Mutating a nanobody against a GAF domain-containing protein

The starting design is a nanobody (VHH) modelled with all three of its binding loops, the CDRs, against a GAF domain-containing protein from Comamonadaceae. All structures and binding effects described here are computed predictions, not measurements.

Target sequence: MPIPRSLEGLTATVQTDGAAAAIRYLNDGVAHRFTGLYLLENGVMRNLLLYDKAGEIRPTYLAEVPLETSFCQFVLRDGVFTTSDSALDSRLDGHPYQGVMVSYHGVPWQTSNGEIGGTLCHFDLLPLDISDTEFALLQMAAQLLPAHLPAYPAA

Starting nanobody: QVQLVESGGGSVQAGGSLRLSCVASGDLSWIQTLGWFRQAPGKEREGVAALIPFFGKTYYADSVKGRFTVSLDNAKNTVYLQMNSLKPEDTALYYCAAGEIPVKGGIDEGDVKYWGQGTQVTVSA

In silico complex, binder last:
Amino acid sequence: MPIPRSLEGLTATVQTDGAAAAIRYLNDGVAHRFTGLYLLENGVMRNLLLYDKAGEIRPTYLAEVPLETSFCQFVLRDGVFTTSDSALDSRLDGHPYQGVMVSYHGVPWQTSNGEIGGTLCHFDLLPLDISDTEFALLQMAAQLLPAHLPAYPAA
Amino acid sequence: QVQLVESGGGSVQAGGSLRLSCVASGDLSWIQTLGWFRQAPGKEREGVAALIPFFGKTYYADSVKGRFTVSLDNAKNTVYLQMNSLKPEDTALYYCAAGEIPVKGGIDEGDVKYWGQGTQVTVSA
């Protein structure tokens, strides 16, 4: 029997190996190439943690993504946002990343004060679904991980 | 404001190779596409190669596929065009280009916001 993926397993991973390992733990349960945690600051999404199955290094200027050019804007507006194939998703008609960021499954995370802090998401260049179980785990991670994020400097 | 400065153009015999460089500077956080266009004498400017920096996904015009490679050196903010197996019809003024909209199936000049000044490539028979 495979070990069930759960909040307990995620929590143990964070406590033993930190938040970056937890991002990898989340990604291991889905086919998506990327799992990322983003901070909203002044209309910009700043990547705090990213796991890329391909292991590629990103330029530092790509750590900041304008809100309006990301699907994160819909997470922040509507609570969650999911698309298994953005090319076929009429809600995204006219968006510059429709058909480029093909699958996206994102949830909001909150600061300790209950304010929206940003997003936690899986995404890929390929059409992909997420199981209810893995999406629920993503939502639980969004509640757990903020307490374990590294300090980030004030602007 | 983004500034793009090309280099590496020159003259070469058919079958030869050249590597063009384009150093990008300024506020790059809005850039979603980097690429290369060319304009041969008497022709309209056409897309050659482009990439989406975040994903590393590349696109090529059919006429250059397999011969040209676009790449990005993140440490130097420099985009390259490696041109191999050059033909006389590759003779053109080559422009570095940047846009705030990601490239999708075609390499569309209408999506370009910033242009370099161009570097000449001449391929002799």

Numbering runs sequentially along each chain, not by an antibody scheme. In CDR1, Leu28 and Trp30 rest on target Tyr61 and Pro66, and Gln32 hydrogen-bonds to target Tyr97. CDR2 sets Phe54 and Phe55 against a hydrophobic surface that includes target Phe34, Leu62, Phe123 and Leu125. In CDR3, Pro102 and Lys104 meet the target loop around Pro96.

Each candidate is made from, and compared with, the best design so far, called the template. The first carries L34M, at a CDR1 leucine that only grazes target Tyr61. It is predicted to bind about as tightly, and the template stays. Methionine makes the same marginal contact, so the exchange of hydrophobic side chains probably alters little.

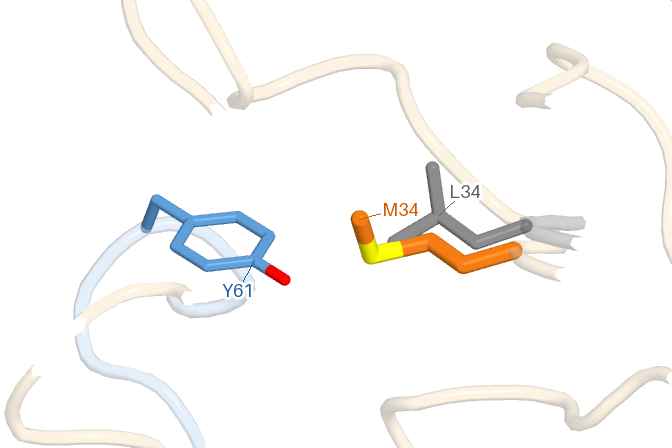
L34M beside target Tyr61, with the old side chain gray, the new one orange and the target blue. Throughout, dashed lines are the polar contacts of just the one model drawn; the discussion ignores those that don't recur across predictions.

L28V/V103T shortens the CDR1 leucine lying on target Tyr61 and adds polarity where CDR3 brushes target Val100. This candidate is predicted to bind far more weakly and is dropped. No reliable pose emerges. Valine may be too short to cover target Tyr61, but the two mutations cannot be judged separately.

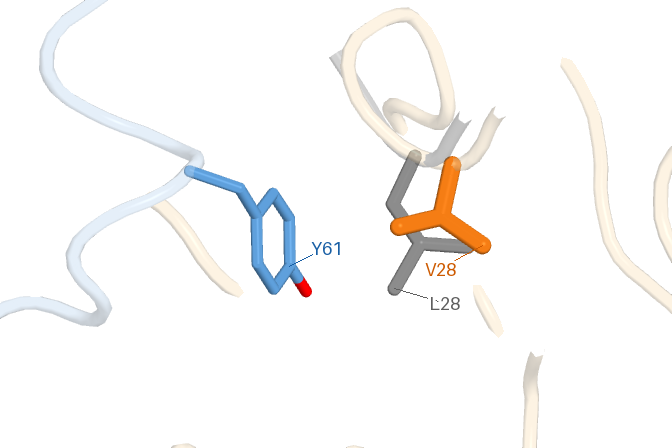
L28V near target Tyr61, with the candidate laid onto the template's pose.

P53M/F54D/F55Q rewrites the tip of CDR2. Binder Pro53 touches target Leu62, Phe54 touches target Leu62 and Phe123, and Phe55 covers a patch including target Phe34, Met101 and Leu125. Predicted binding is far weaker, and the template is kept. The candidate cannot be placed with confidence, plausibly because charged aspartate and polar glutamine are costly to bury against hydrocarbon.

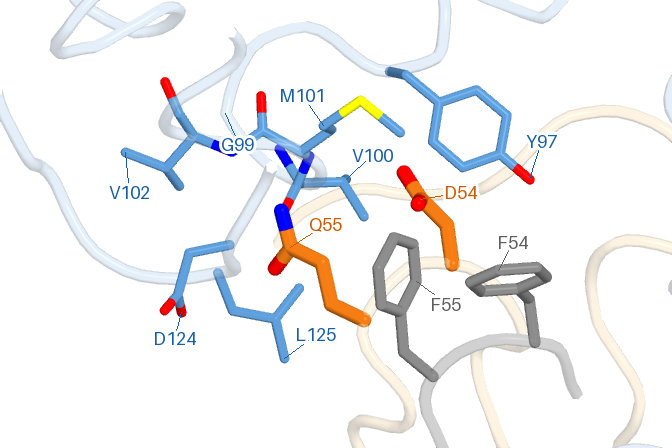
F54D and F55Q laid onto the template's pose, near target residues including Tyr97, Val100, Met101 and Leu125.

G99F puts an aromatic ring on a CDR3 glycine that has no lasting contact with the target. The result is predicted to bind more tightly and becomes the template. The phenylalanine makes no lasting contact either, so the interface does not explain the gain; it might help hold the loop in shape.

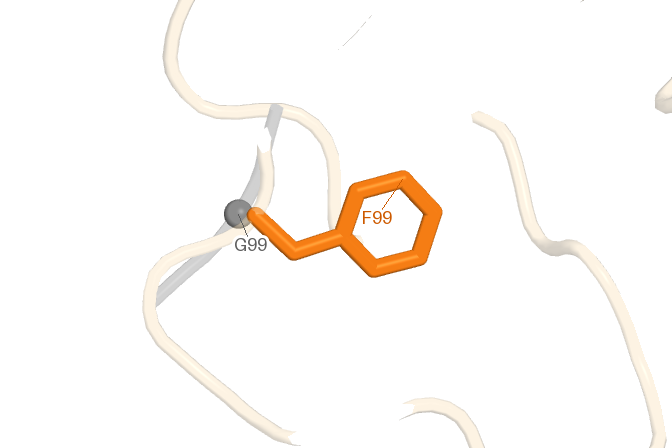
G99F, with no target residue close enough to be drawn.

S29G/I31V/F55W trims two CDR1 residues that lie lightly against target Tyr61, Leu62 and Glu64, and enlarges the CDR2 ring on target Phe34, Met101, Phe123 and Leu125. The candidate is predicted to bind much more weakly and is set aside. It has no dependable pose. Tryptophan may be too bulky for this site, although the CDR1 mutations could also be responsible.

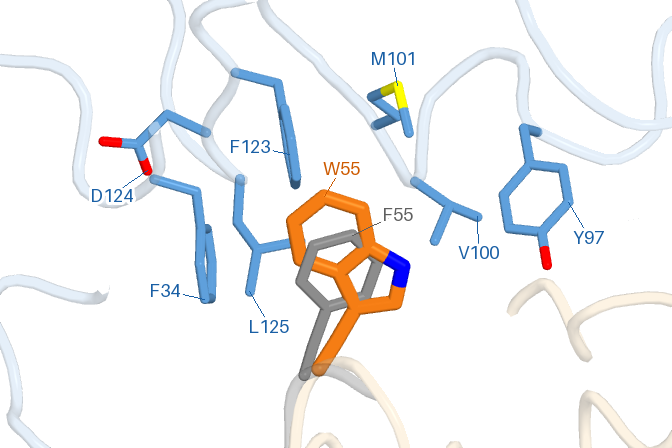
F55W among target residues including Phe34, Met101, Phe123 and Leu125.

W30G removes the large CDR1 side chain that leans on target Pro66. Tighter binding is predicted, and the mutation joins the template. Glycine makes no persistent contact, and binder Pro53 also loses its packing against target Leu62, so contacts do not account for the improvement. Perhaps the loop settles more easily with less bulk and a freer backbone.

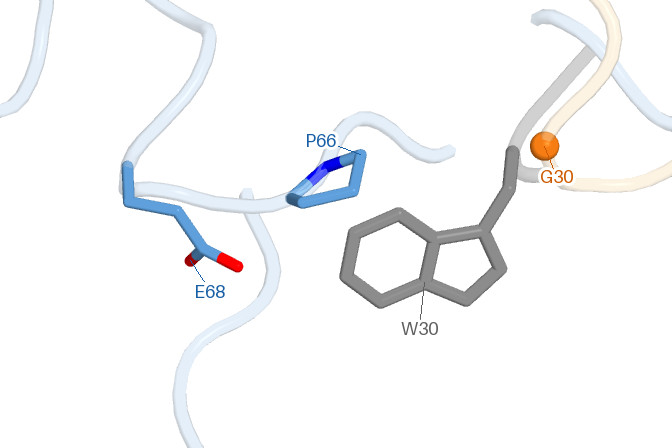
W30G beside target Pro66 and Glu68.

S29A/F54L changes a CDR1 serine that skims target Tyr61 and the CDR2 ring that contacts target Phe34, Arg58, Leu62 and Phe123. This pair is predicted to bind more weakly, so neither mutation is kept. Binder Ala29 gains packing against target Glu64, while Leu54 retains the backbone hydrogen bond to target Arg58 but loses the ring's packing. That loss probably outweighs the gains.

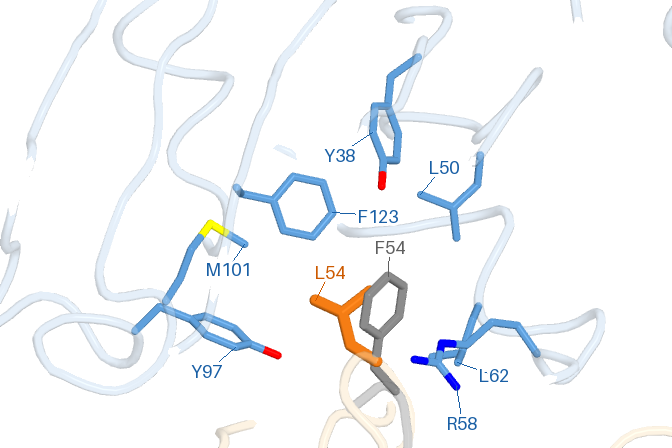
F54L among target residues including Arg58, Leu62 and Phe123.

S29L/I52L/V103P alters the same serine, along with CDR2 and CDR3 residues that just reach target Val100. The candidate is predicted to bind more tightly and takes over as template. Binder Leu29 now lies against target Val44 and Glu64, Ile31 gains a backbone hydrogen bond to target Tyr61, and framework Leu72 meets target Pro59. Binder Leu52 remains peripheral and Pro103 has no stable contact. The added nonpolar packing at position 29 is the likeliest contributor, though this candidate does not isolate it.

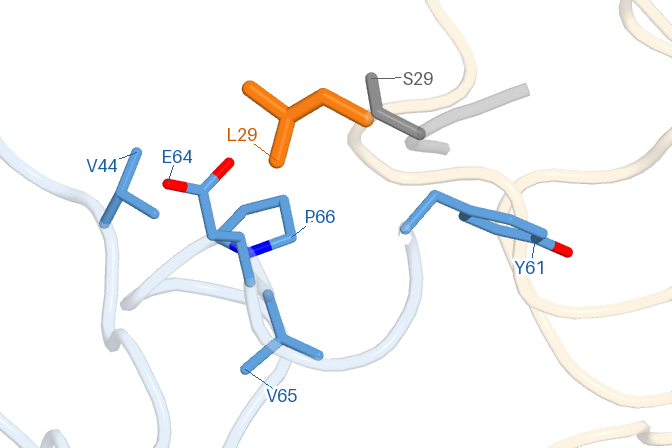
S29L with target Val44, Tyr61, Glu64, Val65 and Pro66.

L29Q/L52P/Y59I replaces the leucine on target Val44 and Glu64, plus two CDR2 residues at the edge of target Val100. Far weaker binding is predicted, and the template stands. The pose shifts: binder Gln29 makes no lasting contact, Pro52 lies against target Glu56 and Arg58, and Phe54 leaves target Phe34. Proline may distort CDR2, while glutamine may be too polar to replace the leucine.

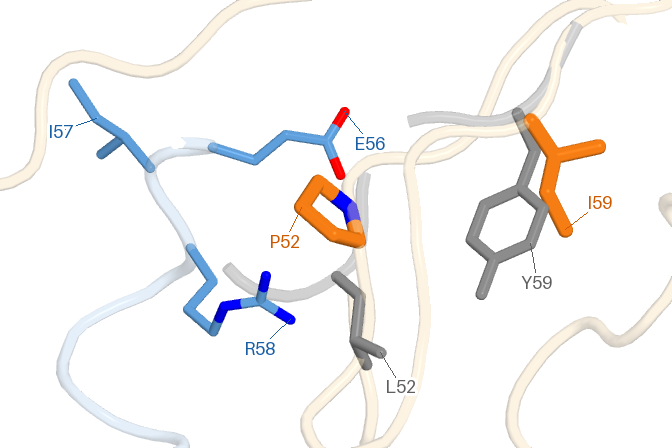
L52P and Y59I near target Glu56, Ile57 and Arg58, with the template laid onto the new pose.

Q32A/G105D removes a CDR1 glutamine that both hydrogen-bonds to and packs against target Tyr97, and adds a charge at a CDR3 position with no regular target contact. The candidate is predicted to bind more tightly, and both mutations are carried forward. Binder Ala32 scarcely reaches target Tyr97 and Asp105 finds no steady partner, but Ile31 gains packing against target Tyr61. A smaller residue may let CDR1 seat better, though either mutation could be responsible.

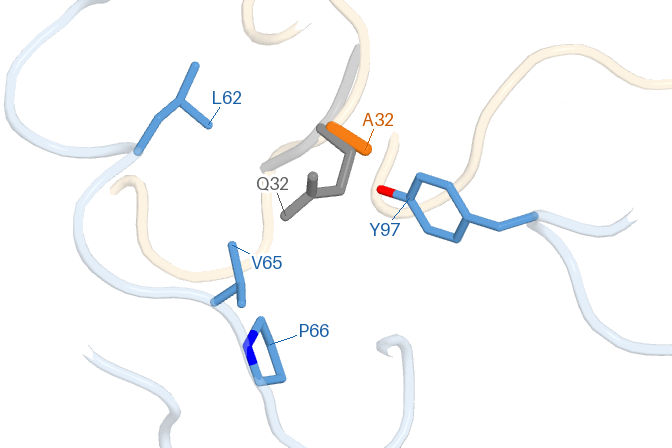
Q32A with target Leu62, Val65, Pro66 and Tyr97.

P53A/P102Q exchanges two prolines, one in CDR2 on target Pro59 and one in CDR3 on target Pro96, Tyr97 and Val100. Predicted binding weakens sharply, and both prolines stay. Binder Ala53 makes only glancing contacts, and Gln102 packs against target Val100 alone. The prolines probably supply both compact nonpolar surface and loop rigidity.

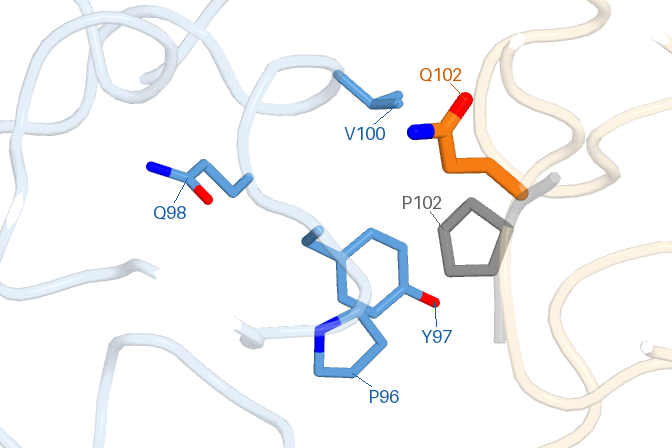
P102Q beside target Pro96, Tyr97, Gln98 and Val100.

L52I restores the original isoleucine at a CDR2 position that brushes target Val100. Predicted binding is essentially unchanged, so the template keeps leucine. Isoleucine makes the same faint contact, suggesting that the choice between these isomers matters little here.

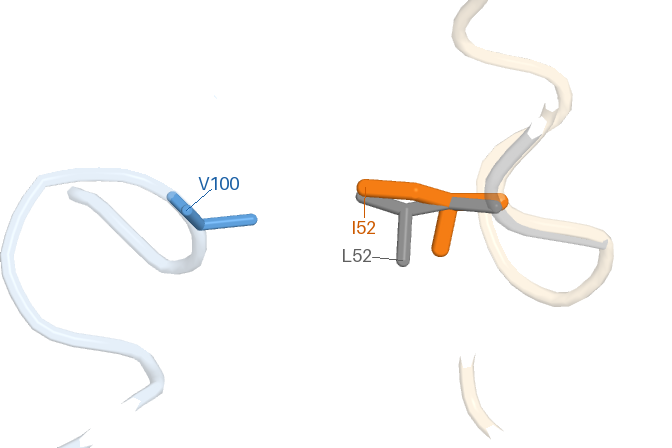
L52I beside target Val100.

F55Y adds a hydroxyl to the CDR2 residue that sits on target Phe34, Phe123 and Leu125 and makes a backbone hydrogen bond to target Arg33. The candidate is predicted to bind far more weakly and is discarded. Tyrosine lies against target Glu56 instead, and neighbouring binder Phe54 loses its hydrogen bond to target Arg58 and its contact with Phe123. The hydrophobic site seems to lack either room or a polar partner for the hydroxyl.

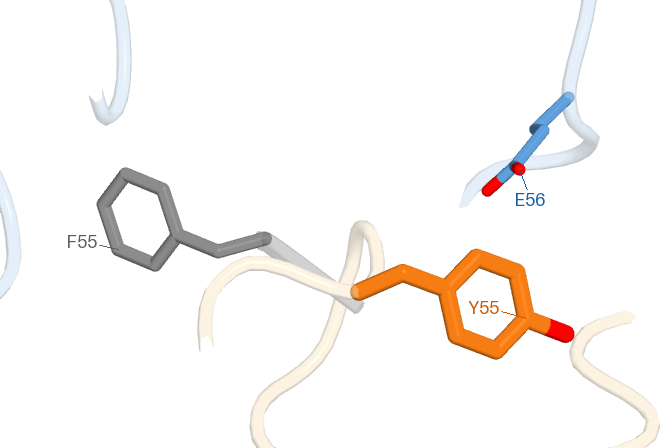
F55Y near target Glu56, with the template laid onto the new pose.

A32G/F54L removes a CDR1 methyl group that grazes target Tyr97 and replaces the ring on target Phe34, Arg58, Leu62 and Phe123. The prediction is much weaker binding, leaving the template in place. Binder Leu54 again keeps only the backbone hydrogen bond, and Ile31 loses its packing against target Tyr61. Both candidates containing F54L lose ground, which suggests that leucine cannot fill the ring's space, although it is not tested alone.

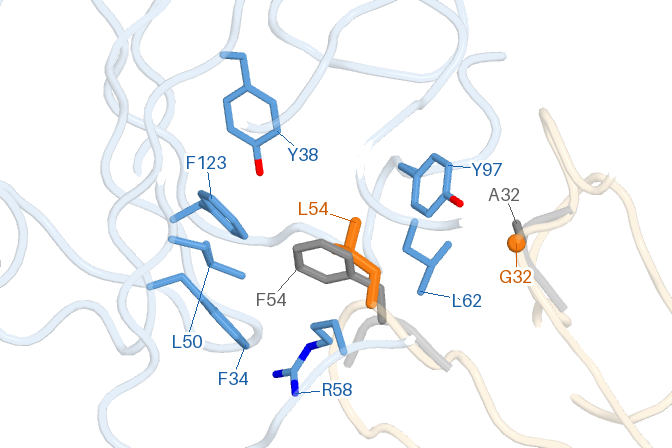
F54L and A32G with target residues including Phe34, Arg58, Leu62, Tyr97 and Phe123.

L29G strips away the CDR1 side chain spanning target Val44, Glu64 and Val65. This candidate is predicted to bind more weakly, and leucine is retained. Glycine merely skims target Tyr61, and binder Ile31 loses both its hydrogen bond and its packing there. This single mutation supports the inference that Leu29 contributes its own contacts and helps position the rest of CDR1.

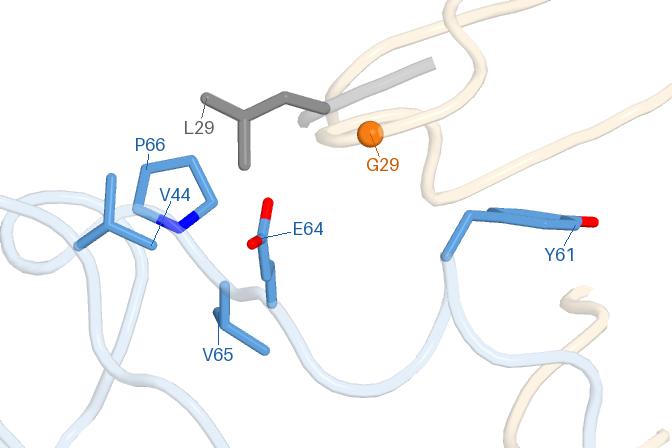
L29G with target Val44, Tyr61, Glu64, Val65 and Pro66.

F55E/I101F/P102F substitutes an acid for the ring on target Phe34, Phe123 and Leu125, and enlarges two CDR3 residues that together cover target Pro96, Tyr97 and Val100. It is predicted to bind far more weakly and is not adopted. No trustworthy pose is available to interpret. A charge at the hydrophobic site is a likely cause, and the new rings may also crowd the target loop.

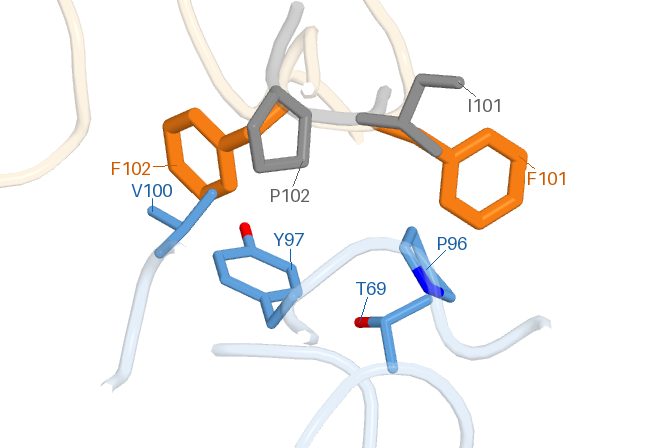
I101F and P102F laid onto the template's pose, near target Thr69, Pro96, Tyr97 and Val100.

The best design overall is therefore the template formed by adding Q32A/G105D. It carries S29L/W30G/Q32A/I52L/G99F/V103P/G105D, has a confidently modelled interface, and is predicted to bind far more tightly than the starting nanobody.

Final nanobody: QVQLVESGGGSVQAGGSLRLSCVASGDLLGIATLGWFRQAPGKEREGVAALLPFFGKTYYADSVKGRFTVSLDNAKNTVYLQMNSLKPEDTALYYCAAFEIPPKDGIDEGDVKYWGQGTQVTVSA

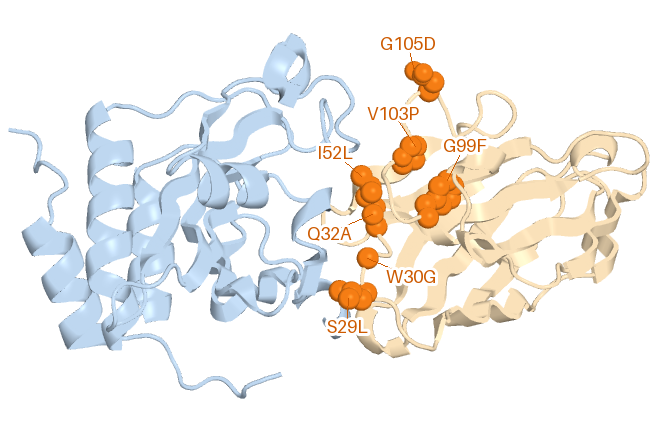
The final complex, with the target pale blue, the binder pale orange and the side chains that differ from the start as orange spheres.

Against this target, the predictions favor phenylalanine at binder positions 54 and 55, covering target Phe34, Leu62, Phe123 and Leu125, with backbone hydrogen bonds to target Arg58 and Arg33. Around that centre they favor aliphatic side chains: binder Leu28 and Ile31 on target Tyr61, and Leu29 on target Val44, Glu64 and Val65. Binder Pro53 and framework Leu72 and Asn74 meet target Pro59, while binder Ile101 and Pro102 cover the target loop around Pro96.

Small residues suit binder positions 30 and 32, although Ala32 is favored only together with Asp105, and phenylalanine helps at binder position 99 without a steady contact. Position 52 accepts leucine or isoleucine. The predictions argue against polar, charged or larger side chains at binder position 55, even tyrosine, and against removing the side chain at 29. On the less direct evidence of combined mutations, they also discourage losing the ring at 54, placing proline at 52, or replacing the prolines at 53 and 102.